Mutating a minibinder against DNA recombination-mediator protein A

The target was DNA recombination-mediator protein A from Rhodovirinae.

Target sequence: MTKELTYAGIGARRTPIQYRTSMEKAASSLAKMGFILHSGAAQGADESFELGCNSVQGRKRIFLPFKGFRRHQSEYCNPSKEARIIASTFHPNWENVGNTGRNFHARNVYQVLGFDMRTPVCFVLCWTPNGKHVGGTGQALRMADHYEIPILNFAIHSQEEISERILEIYERNTE

Starting minibinder: MSNLSKEDIKKVMKIIEFFLGMNGLDDLVKKAKKLFENGASLDEIFKALKKEMSEKSYKVLKKPGTRYIKKLKKRQ

Computed backbone of the complex, before any changes:
Amino acid sequence: MTKELTYAGIGARRTPIQYRTSMEKAASSLAKMGFILHSGAAQGADESFELGCNSVQGRKRIFLPFKGFRRHQSEYCNPSKEARIIASTFHPNWENVGNTGRNFHARNVYQVLGFDMRTPVCFVLCWTPNGKHVGGTGQALRMADHYEIPILNFAIHSQEEISERILEIYERNTE
Amino acid sequence: MSNLSKEDIKKVMKIIEFFLGMNGLDDLVKKAKKLFENGASLDEIFKALKKEMSEKSYKVLKKPGTRYIKKLKKRQ
């Protein structure tokens, strides 16, 4: 039984164009390598990863906060109560998040931990301002840290460094 | 040089193609794939890539390629 190669392709909605281009290339290359994209159909980073993945008919799982979000056709929608509970533990101000926002954060649980919430991705690939765990993506990154999932951030690491790290992860997971 | 099986050479090719693609070198991905499909050895493929890449970029590519080749040989 071969372990599934997955990664979360996520990041800020306002990801700068140069990093969006890098995300498209990365998603295409990762798909060809056999990695399955986990993402959330959000504007910016998510959209860029999905575009790259689609360009080579790569495998993906797109997790939506509700059915039809941004007209996406994914069946992975309407996050469970369990997903919301897990999400709450990684948001510093959960009580002030509205119902819709809580669905976005609950959906992030699936991006990082898989739809069963028990199969963590091999790594997170993202961009966030100054490489910090901020914004809506910040909750997902704190979760990744908790589960000791490698976080590769274009704001911190060069593409060459990211390439090397992914290859190390690939080698470890394909033996 | 190596005595790698065709399947092991394919694994090294995945490493090469991934690195080139990640770094925006799509023309070199196509070149490397074509050389492999036409029966070129790994040495021939690396030599062709070396001609097309900066010395720095080539060294960064060659490092994981060399590491993976050593790993495959140790399984023998």
């Amino acid at each position: 039984m071969t372990k599934e190669l997955t990664y979360a392709g996520i990041g800020a909605r306002r990801t700068p164009i140069q990093y969006r281009t890098s995300m498209e290339k990365a998603a295409s290359s990762l798909a060809k390598m056999g990695f399955i994209l986990h993402s959330g159909a959000a504007q910016g980073a998510d959209e860029s990863f999905e575009l790259g993945c689609n360009s080579v008919q790569g495998r993906k799982r797109i997790f939506l906060p509700f059915k039809g979000f941004r007209r996406h056709q994914s069946e992975y929608c309407n996050p469970s109560k369990e997903a919301r509970i897990i999400a709450s533990t990684f948001h510093p101000n959960w009580e002030n998040v509205g119902n819709t926002g809580r669905n976005f954060h609950a959906r992030n649980v699936y991006q990082v931990l898989g739809f069963d919430m028990r199969t963590p991705v091999c790594f997170v690939l993202c961009w966030t301002p100054n490489g910090k765990h901020v914004g809506g993506t910040g909750q997902a990154l704190r979760m990744a840290d908790h589960y000791e999932i490698p976080i590769l951030n274009f704001a911190i690491h060069s593409q060459e460094e990211i390439s090397e790290r992914i290859l190390e992860i690939y080698e470890r997971n394909t033996e | 040089m190596s005595n790698l099986s065709k399947e092991d050479i394919k694994k090294v090719m995945k490493i090469i193609e991934f690195f080139l693609g990640m770094n925006g070198l799509d023309d070199l991905v196509k070149k490397a794939k074509k050389l492999f499909e036409n029966g070129a050895s790994l040495d021939e493929i690396f030599k062709a890539l070396k001609k097309e890449m900066s010395e720095k970029s080539y060294k960064v590519l060659k490092k994981p390629g060399t590491r993976y080749i050593k790993k495959l040989k140790k399984r023998q």

All structures and effects on binding described here were computed, and none was measured.

1. The first design put F19V/K71S into the starting binder, and predicted affinity decreased. In binder helix 1, Phe19 had rested on target Ser163, whereas the smaller valine only grazed target Leu167. In helix 4, serine gave up the salt bridge from Lys71 to target Glu175. Binder Asn23 also lost its hydrogen bond to target Ser163. Neither mutation could be blamed alone, and the start remained the working design.

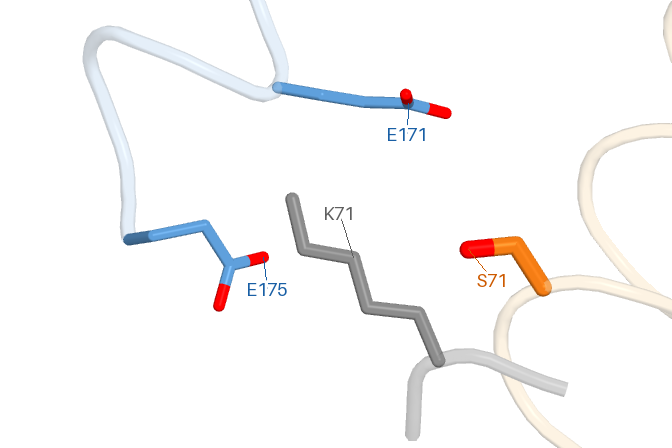
K71S near target Glu171 and Glu175, with the old side chain in gray, the new one in orange and target residues in blue. Throughout, dashed lines are the polar contacts of just the one model drawn; only those that persist from model to model count as bonds in the text.

2. V60S/P64N/K71F, all in helix 4, gave a predicted gain. Ser60 kept valine's contact with target Glu160, while Asn64 kept proline's contact with target Leu167 and added Glu164. Polar side chains may suit this acidic surface, and removing a proline may help the helix. The gain came although Phe71 gave up the bridge to target Glu175 and binder Asn23 lost its hydrogen bond. This became the working design.

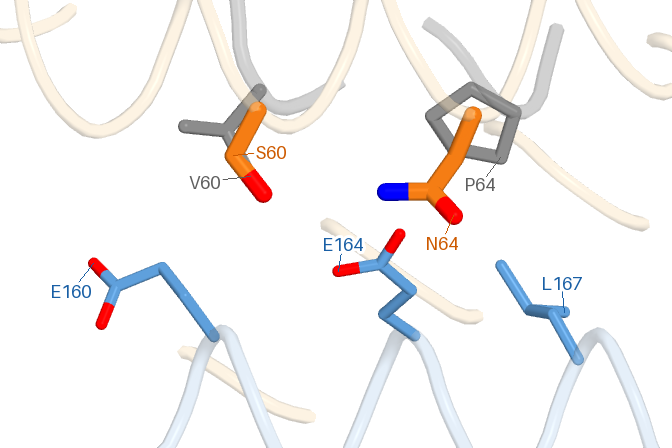
P64N and V60S beside target Glu160, Glu164 and Leu167.

3. With G21L/K56R/N64Y, the modelled interface deteriorated sharply. Leu21 settled against target Lys25, Tyr64 added a hydrogen bond to target Glu168, and Arg56 stayed as peripheral as the lysine before it. However, binder Met22 lost its packing and backbone hydrogen bond with target Ser29, and binder Lys63 lost its salt bridge to target Glu164. The added bulk may have displaced interactions worth more than the new ones.

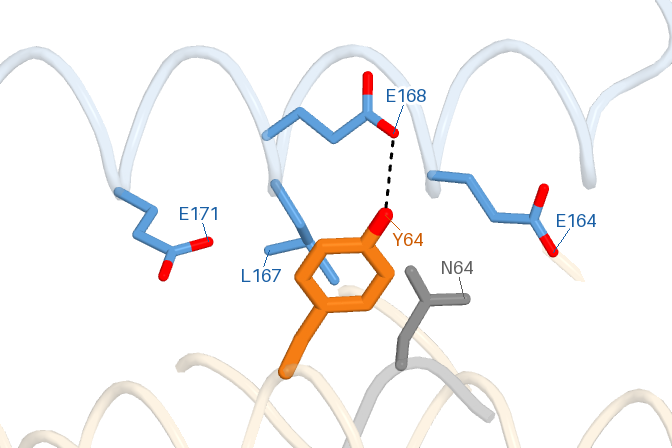
N64Y with target Glu164, Leu167, Glu168 and Glu171.

4. K11Y/K56M was computed to be unfavorable. Lys11 had only brushed target Glu175, while Tyr11 lay against target Tyr170. That target ring gained a hydrogen bond from binder Lys14 but lost contact with binder Ile15, so the tyrosine may simply have traded one contact for another. Met56 gave up lysine's light touch on target Glu160, along with its complementary charge.

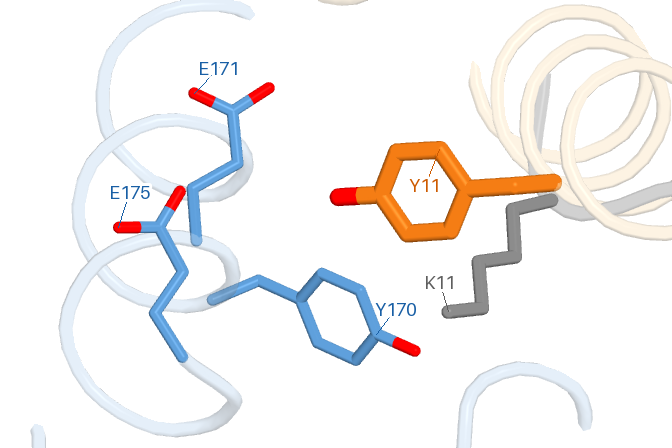
K11Y near target Tyr170, Glu171 and Glu175.

5. N64F/R67H brought a predicted loss. Phe64 covered the same target residues as asparagine, Glu164 and Leu167. Arg67 had formed salt bridges with target Glu164 and Glu171, but histidine made only a hydrogen bond to the latter, and binder Ser57 lost its hydrogen bond to target Glu160. A shorter, mostly neutral side chain probably serves these carboxylates less well than arginine.

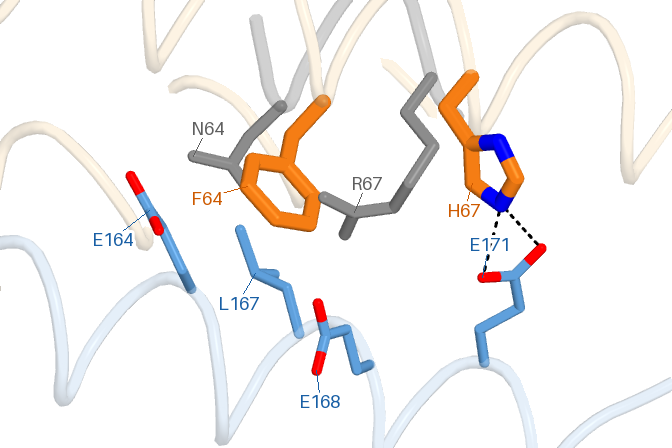
N64F and R67H facing target Glu164, Leu167, Glu168 and Glu171.

6. The next design carried K11I/N23I/R75A, and predicted affinity decreased. Ile23 sat more closely on target Gln159 and Glu160 than asparagine had, but Ile11 found no lasting partner and Ala75 lost arginine's salt bridge to target Glu175. Binder Ile15 also left target Tyr170. The new packing may not have repaid the removal of positive charge near an acidic stretch.

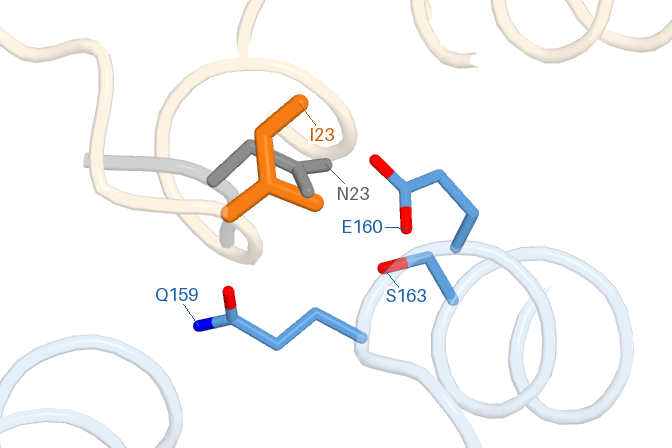
N23I beside target Gln159, Glu160 and Ser163.

7. I15V/F18Q/F19Q produced a large predicted loss. Binder Phe18 had spanned two target segments, touching Ser29, Leu30 and Met33 on one and Ser163, Ile166 and Leu167 on the other. Gln18 reached only the first, at Ser29, Lys32 and Met33. Val15 kept target Leu167 but not Tyr170, and Gln19 still met target Ser163. Removing the ring from a largely hydrophobic groove was the likeliest cause, though it was not tested alone.

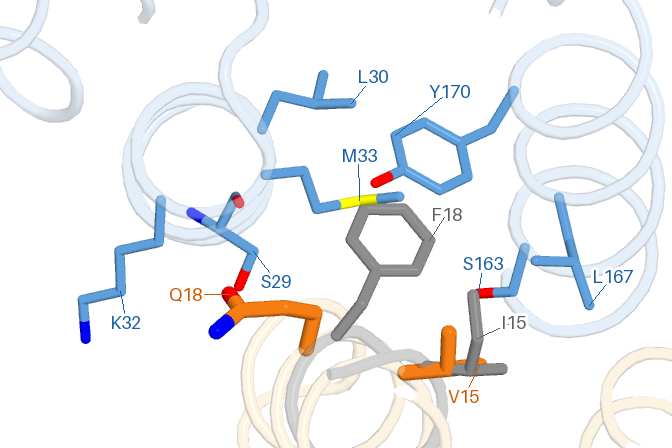
F18Q and I15V among target Ser29, Leu30, Lys32, Met33, Ser163, Leu167 and Tyr170.

8. K33R/R75Q left predicted affinity essentially unchanged, and neither mutation was kept. In binder helix 2, Arg33 brought a like charge near target Lys32, where lysine had made no regular contact. Gln75 lost the salt bridge to target Glu175, while binder Phe71 moved against that residue. This bridge at the target's chain end therefore appeared replaceable.

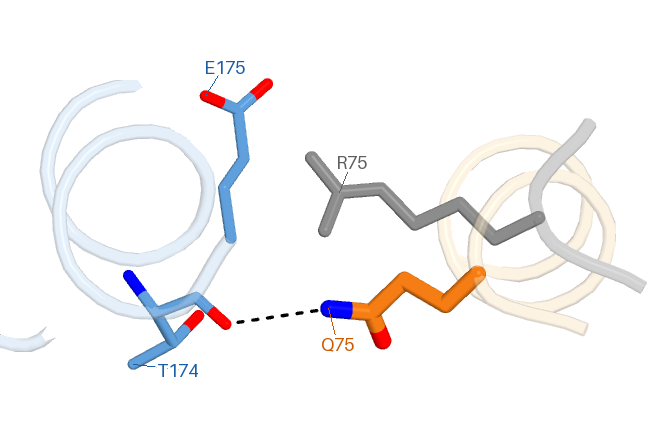
R75Q next to target Thr174 and Glu175.

9. After K14E/F71L/R75N, the modelled interface deteriorated. Lys14 had leaned on target Met33, which glutamate scarcely reached. Leu71 made firmer contact with target Glu171 than phenylalanine had, and Asn75 let go of target Glu175. Since the previous design tolerated losing that bridge, suspicion fell more on position 14, where lysine's long aliphatic stem suits a methionine neighbor.

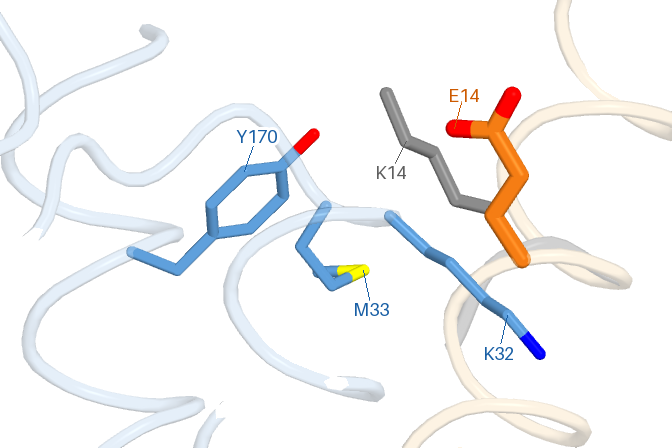
K14E near target Lys32, Met33 and Tyr170.

10. K11Q/K56Q was computed to be about neutral. Gln11 skimmed target Tyr170 instead of Glu175, and Gln56 remained at the edge of target Glu160. Binder Asn23 regained its hydrogen bond to target Ser163 without evident benefit. Both lysines had been marginal, which may explain the tolerance, and the working design stayed as it was.

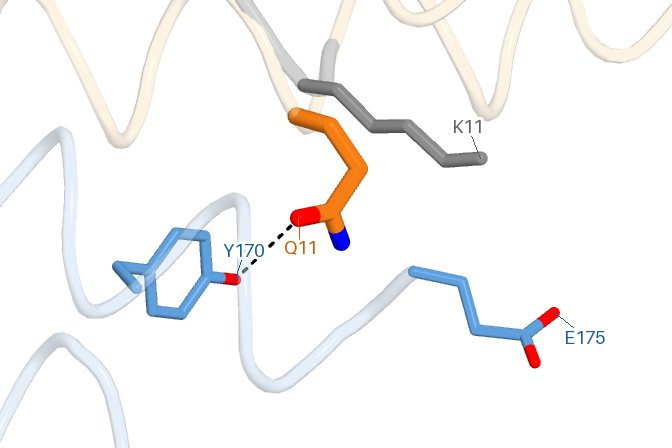
K11Q with target Tyr170 and Glu175.

11. With F18H/S60R, predicted affinity decreased steeply. The binder could no longer be placed reliably, so no new contacts could be read. Phe18 had filled the groove lined by target Leu30, Met33 and Ile166, and Ser60 had sat against target Glu160. The smaller, more polar histidine probably fitted that groove poorly, although the bulk of Arg60 could also have contributed.

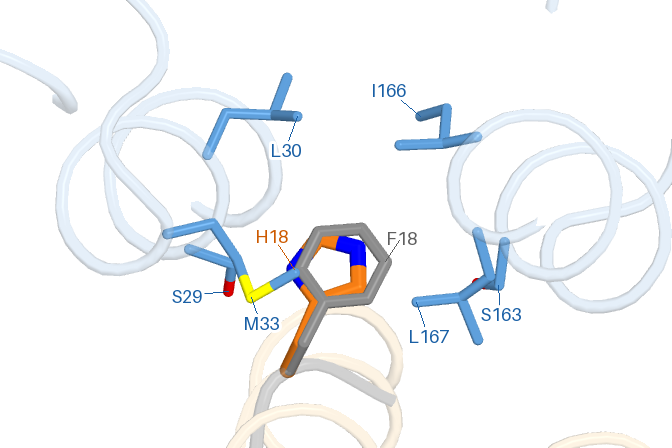
F18H laid onto the working design's pose, with target Ser29, Leu30, Met33, Ser163, Ile166 and Leu167.

12. F18H/R75K was computed to be strongly unfavorable. Again there was no trustworthy binding geometry. This time the accompanying mutation preserved the charge of Arg75, whose bridge to target Glu175 had already seemed dispensable. That pointed to binder position 18 and suggested that it needs a hydrophobic ring, since histidine is aromatic too.

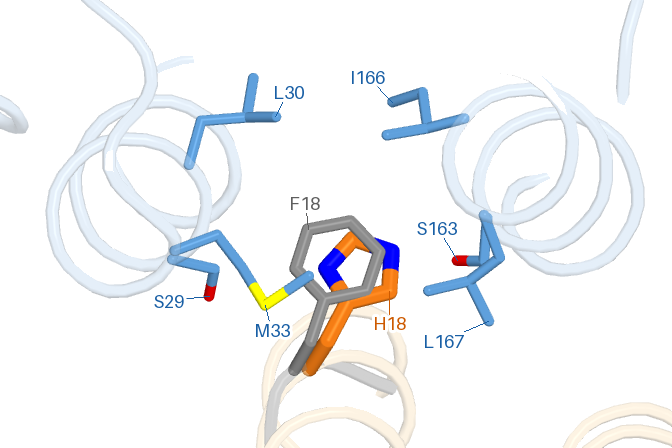
F18H superimposed on the working design's pose, amid target Leu30, Met33, Ile166 and Leu167.

13. I15M/N64L led to a predicted loss. Met15 retained isoleucine's contact with target Leu167 but not Tyr170, and Leu64 touched target Glu164 and Leu167 just as asparagine had. These small differences did not explain the result.

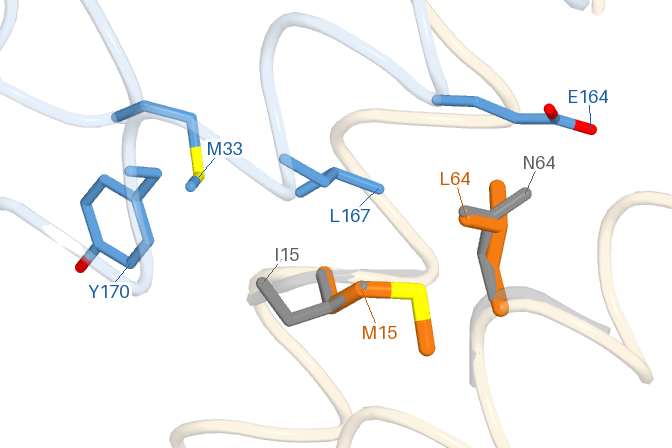
N64L and I15M with target Met33, Glu164, Leu167 and Tyr170.

14. Under M22L/R67Y/Y68N, the modelled interface deteriorated greatly. Leu22 kept target Ala26 but shifted toward Ile162 and Ser163, abandoning the packing and backbone hydrogen bond with target Ser29. Tyr67 replaced neither of arginine's salt bridges, to target Glu164 and Glu171, and Asn68 hardly reached the Glu171 that tyrosine had covered. Both contacting binder helices were disturbed, which may account for the size of the effect.

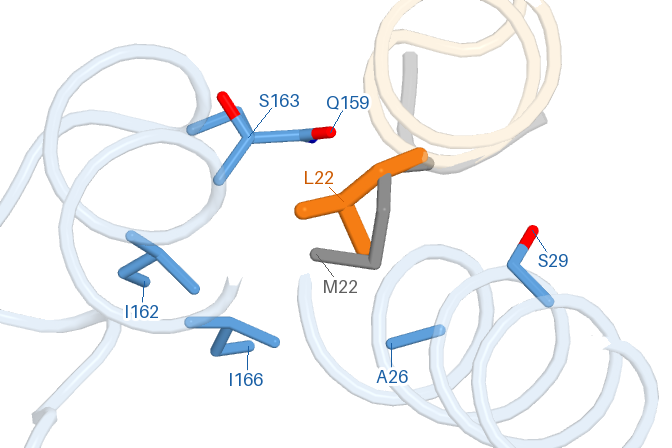
M22L among target Ala26, Ser29, Ile162 and Ser163.

15. With I15V/V29I, predicted affinity increased. Val15 held target Leu167 and released Tyr170, while binder position 29, in helix 2, had no stable target contact before or after. Binder Phe19 took over from Phe18 on target Leu167, and binder Lys56 formed a salt bridge with target Glu160 as binder Ser57 lost its hydrogen bond there. Subtle repacking may have seated the helices better, though neither mutation was isolated. Both entered the working design.

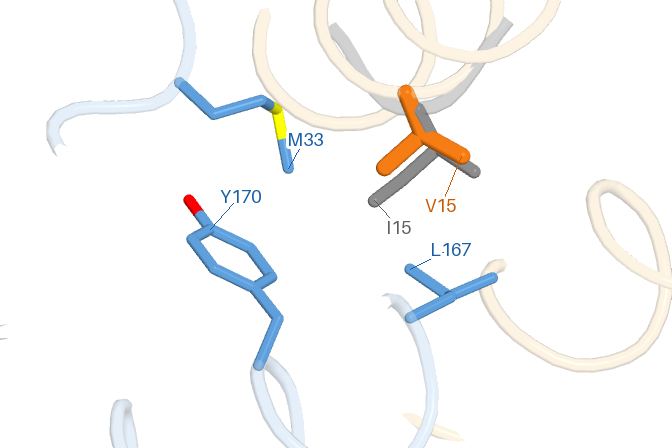
I15V beside target Met33, Leu167 and Tyr170.

16. M22A/R67E caused a large predicted loss, and no dependable model of the complex emerged. Met22 had nestled against target Ala26 and Ser29, with backbone hydrogen bonds to Ser29 and Gln159, and Arg67 had paired with target Glu171. Alanine removes most of that side chain and glutamate reverses the charge opposite an acid, so either could have been responsible.

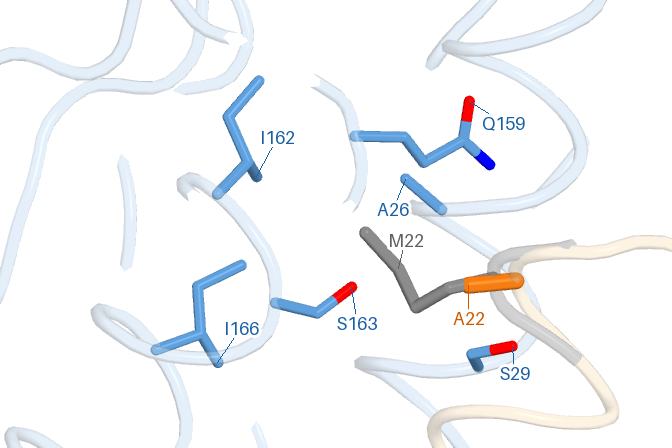
M22A with target Ala26, Ser29, Gln159 and Ile162.

17. N64K/F71M was computed to be highly unfavorable. Lys64 added target Leu167 to asparagine's contact with Glu164 but formed no salt bridge. Met71 kept target Glu171 and lost Glu175. Farther away, binder Phe19 came off target Ser163 and Leu167, and binder Lys56 stopped packing against target Glu160, hinting that the fit had shifted beyond the mutated sites.

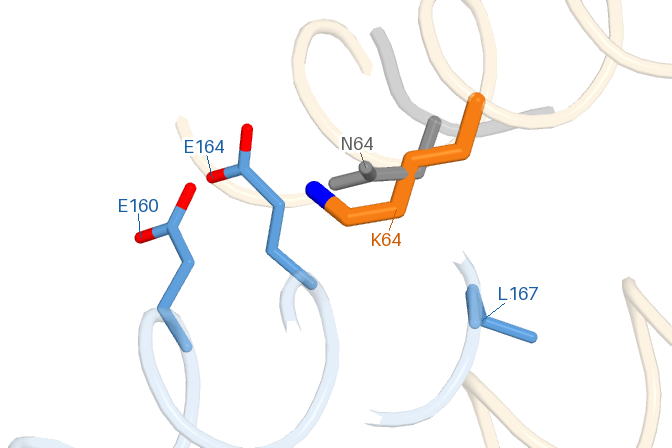
N64K near target Glu160, Glu164 and Leu167.

18. For G21E/N64R, predicted affinity decreased greatly. Glu21 packed against target Lys25, hydrogen-bonded to Ser29 and formed a salt bridge with Lys32, where glycine had offered only a backbone bond to Ser29. Arg64 left target Glu164 for Leu167, Glu168 and a bridge to Glu171. Yet binder Lys14 lost target Met33, binder Phe19 lost target Ser163, and binder Met22 lost its backbone bond to target Ser29. As in design 3, larger residues at these positions seemed to gain contacts at their neighbors' expense.

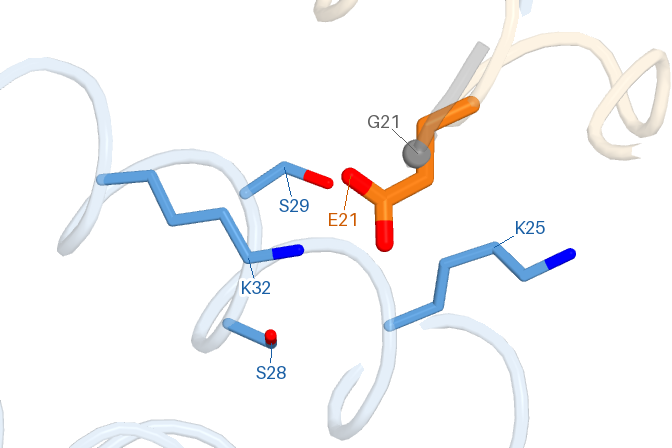
G21E beside target Lys25, Ser28, Ser29 and Lys32.

The best overall was design 15, carrying I15V/V29I/V60S/P64N/K71F, with a confidently modelled interface and a large predicted gain over the start.

Final sequence: MSNLSKEDIKKVMKVIEFFLGMNGLDDLIKKAKKLFENGASLDEIFKALKKEMSEKSYKSLKKNGTRYIKFLKKRQ

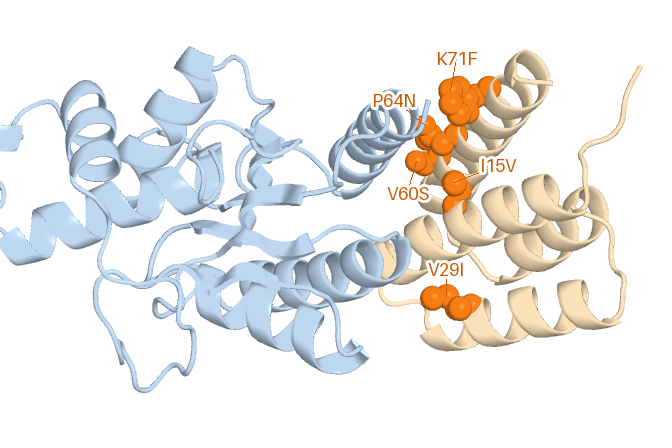
The final complex, with the target in pale blue, the binder in pale orange and side chains that differ from the start as orange spheres.

The predictions favored a hydrophobic face on binder helix 1, centered on Phe18 in the groove formed by target Leu30, Met33 and Ile166. Around it, Val15 and Phe19 covered target Leu167, Lys14 lay on target Met33, and Gly21 and Met22 made backbone hydrogen bonds to target Ser29. On binder helix 4, they favored positive charges opposite the target's acidic helix, with Lys56, Lys63 and Arg67 meeting target Glu160, Glu164 and Glu171, respectively. Small polar residues sat at binder positions 60 and 64, and the aromatics Tyr68 and Phe71 rested on target Glu171.

The predictions argued most clearly against a polar residue at binder position 18. They also disfavored designs that enlarged Gly21 or Asn64, or replaced Met22 or Arg67, although these mutations always came with others. An added salt bridge or hydrogen bond was generally not enough when the existing packing of helix 1 was disturbed.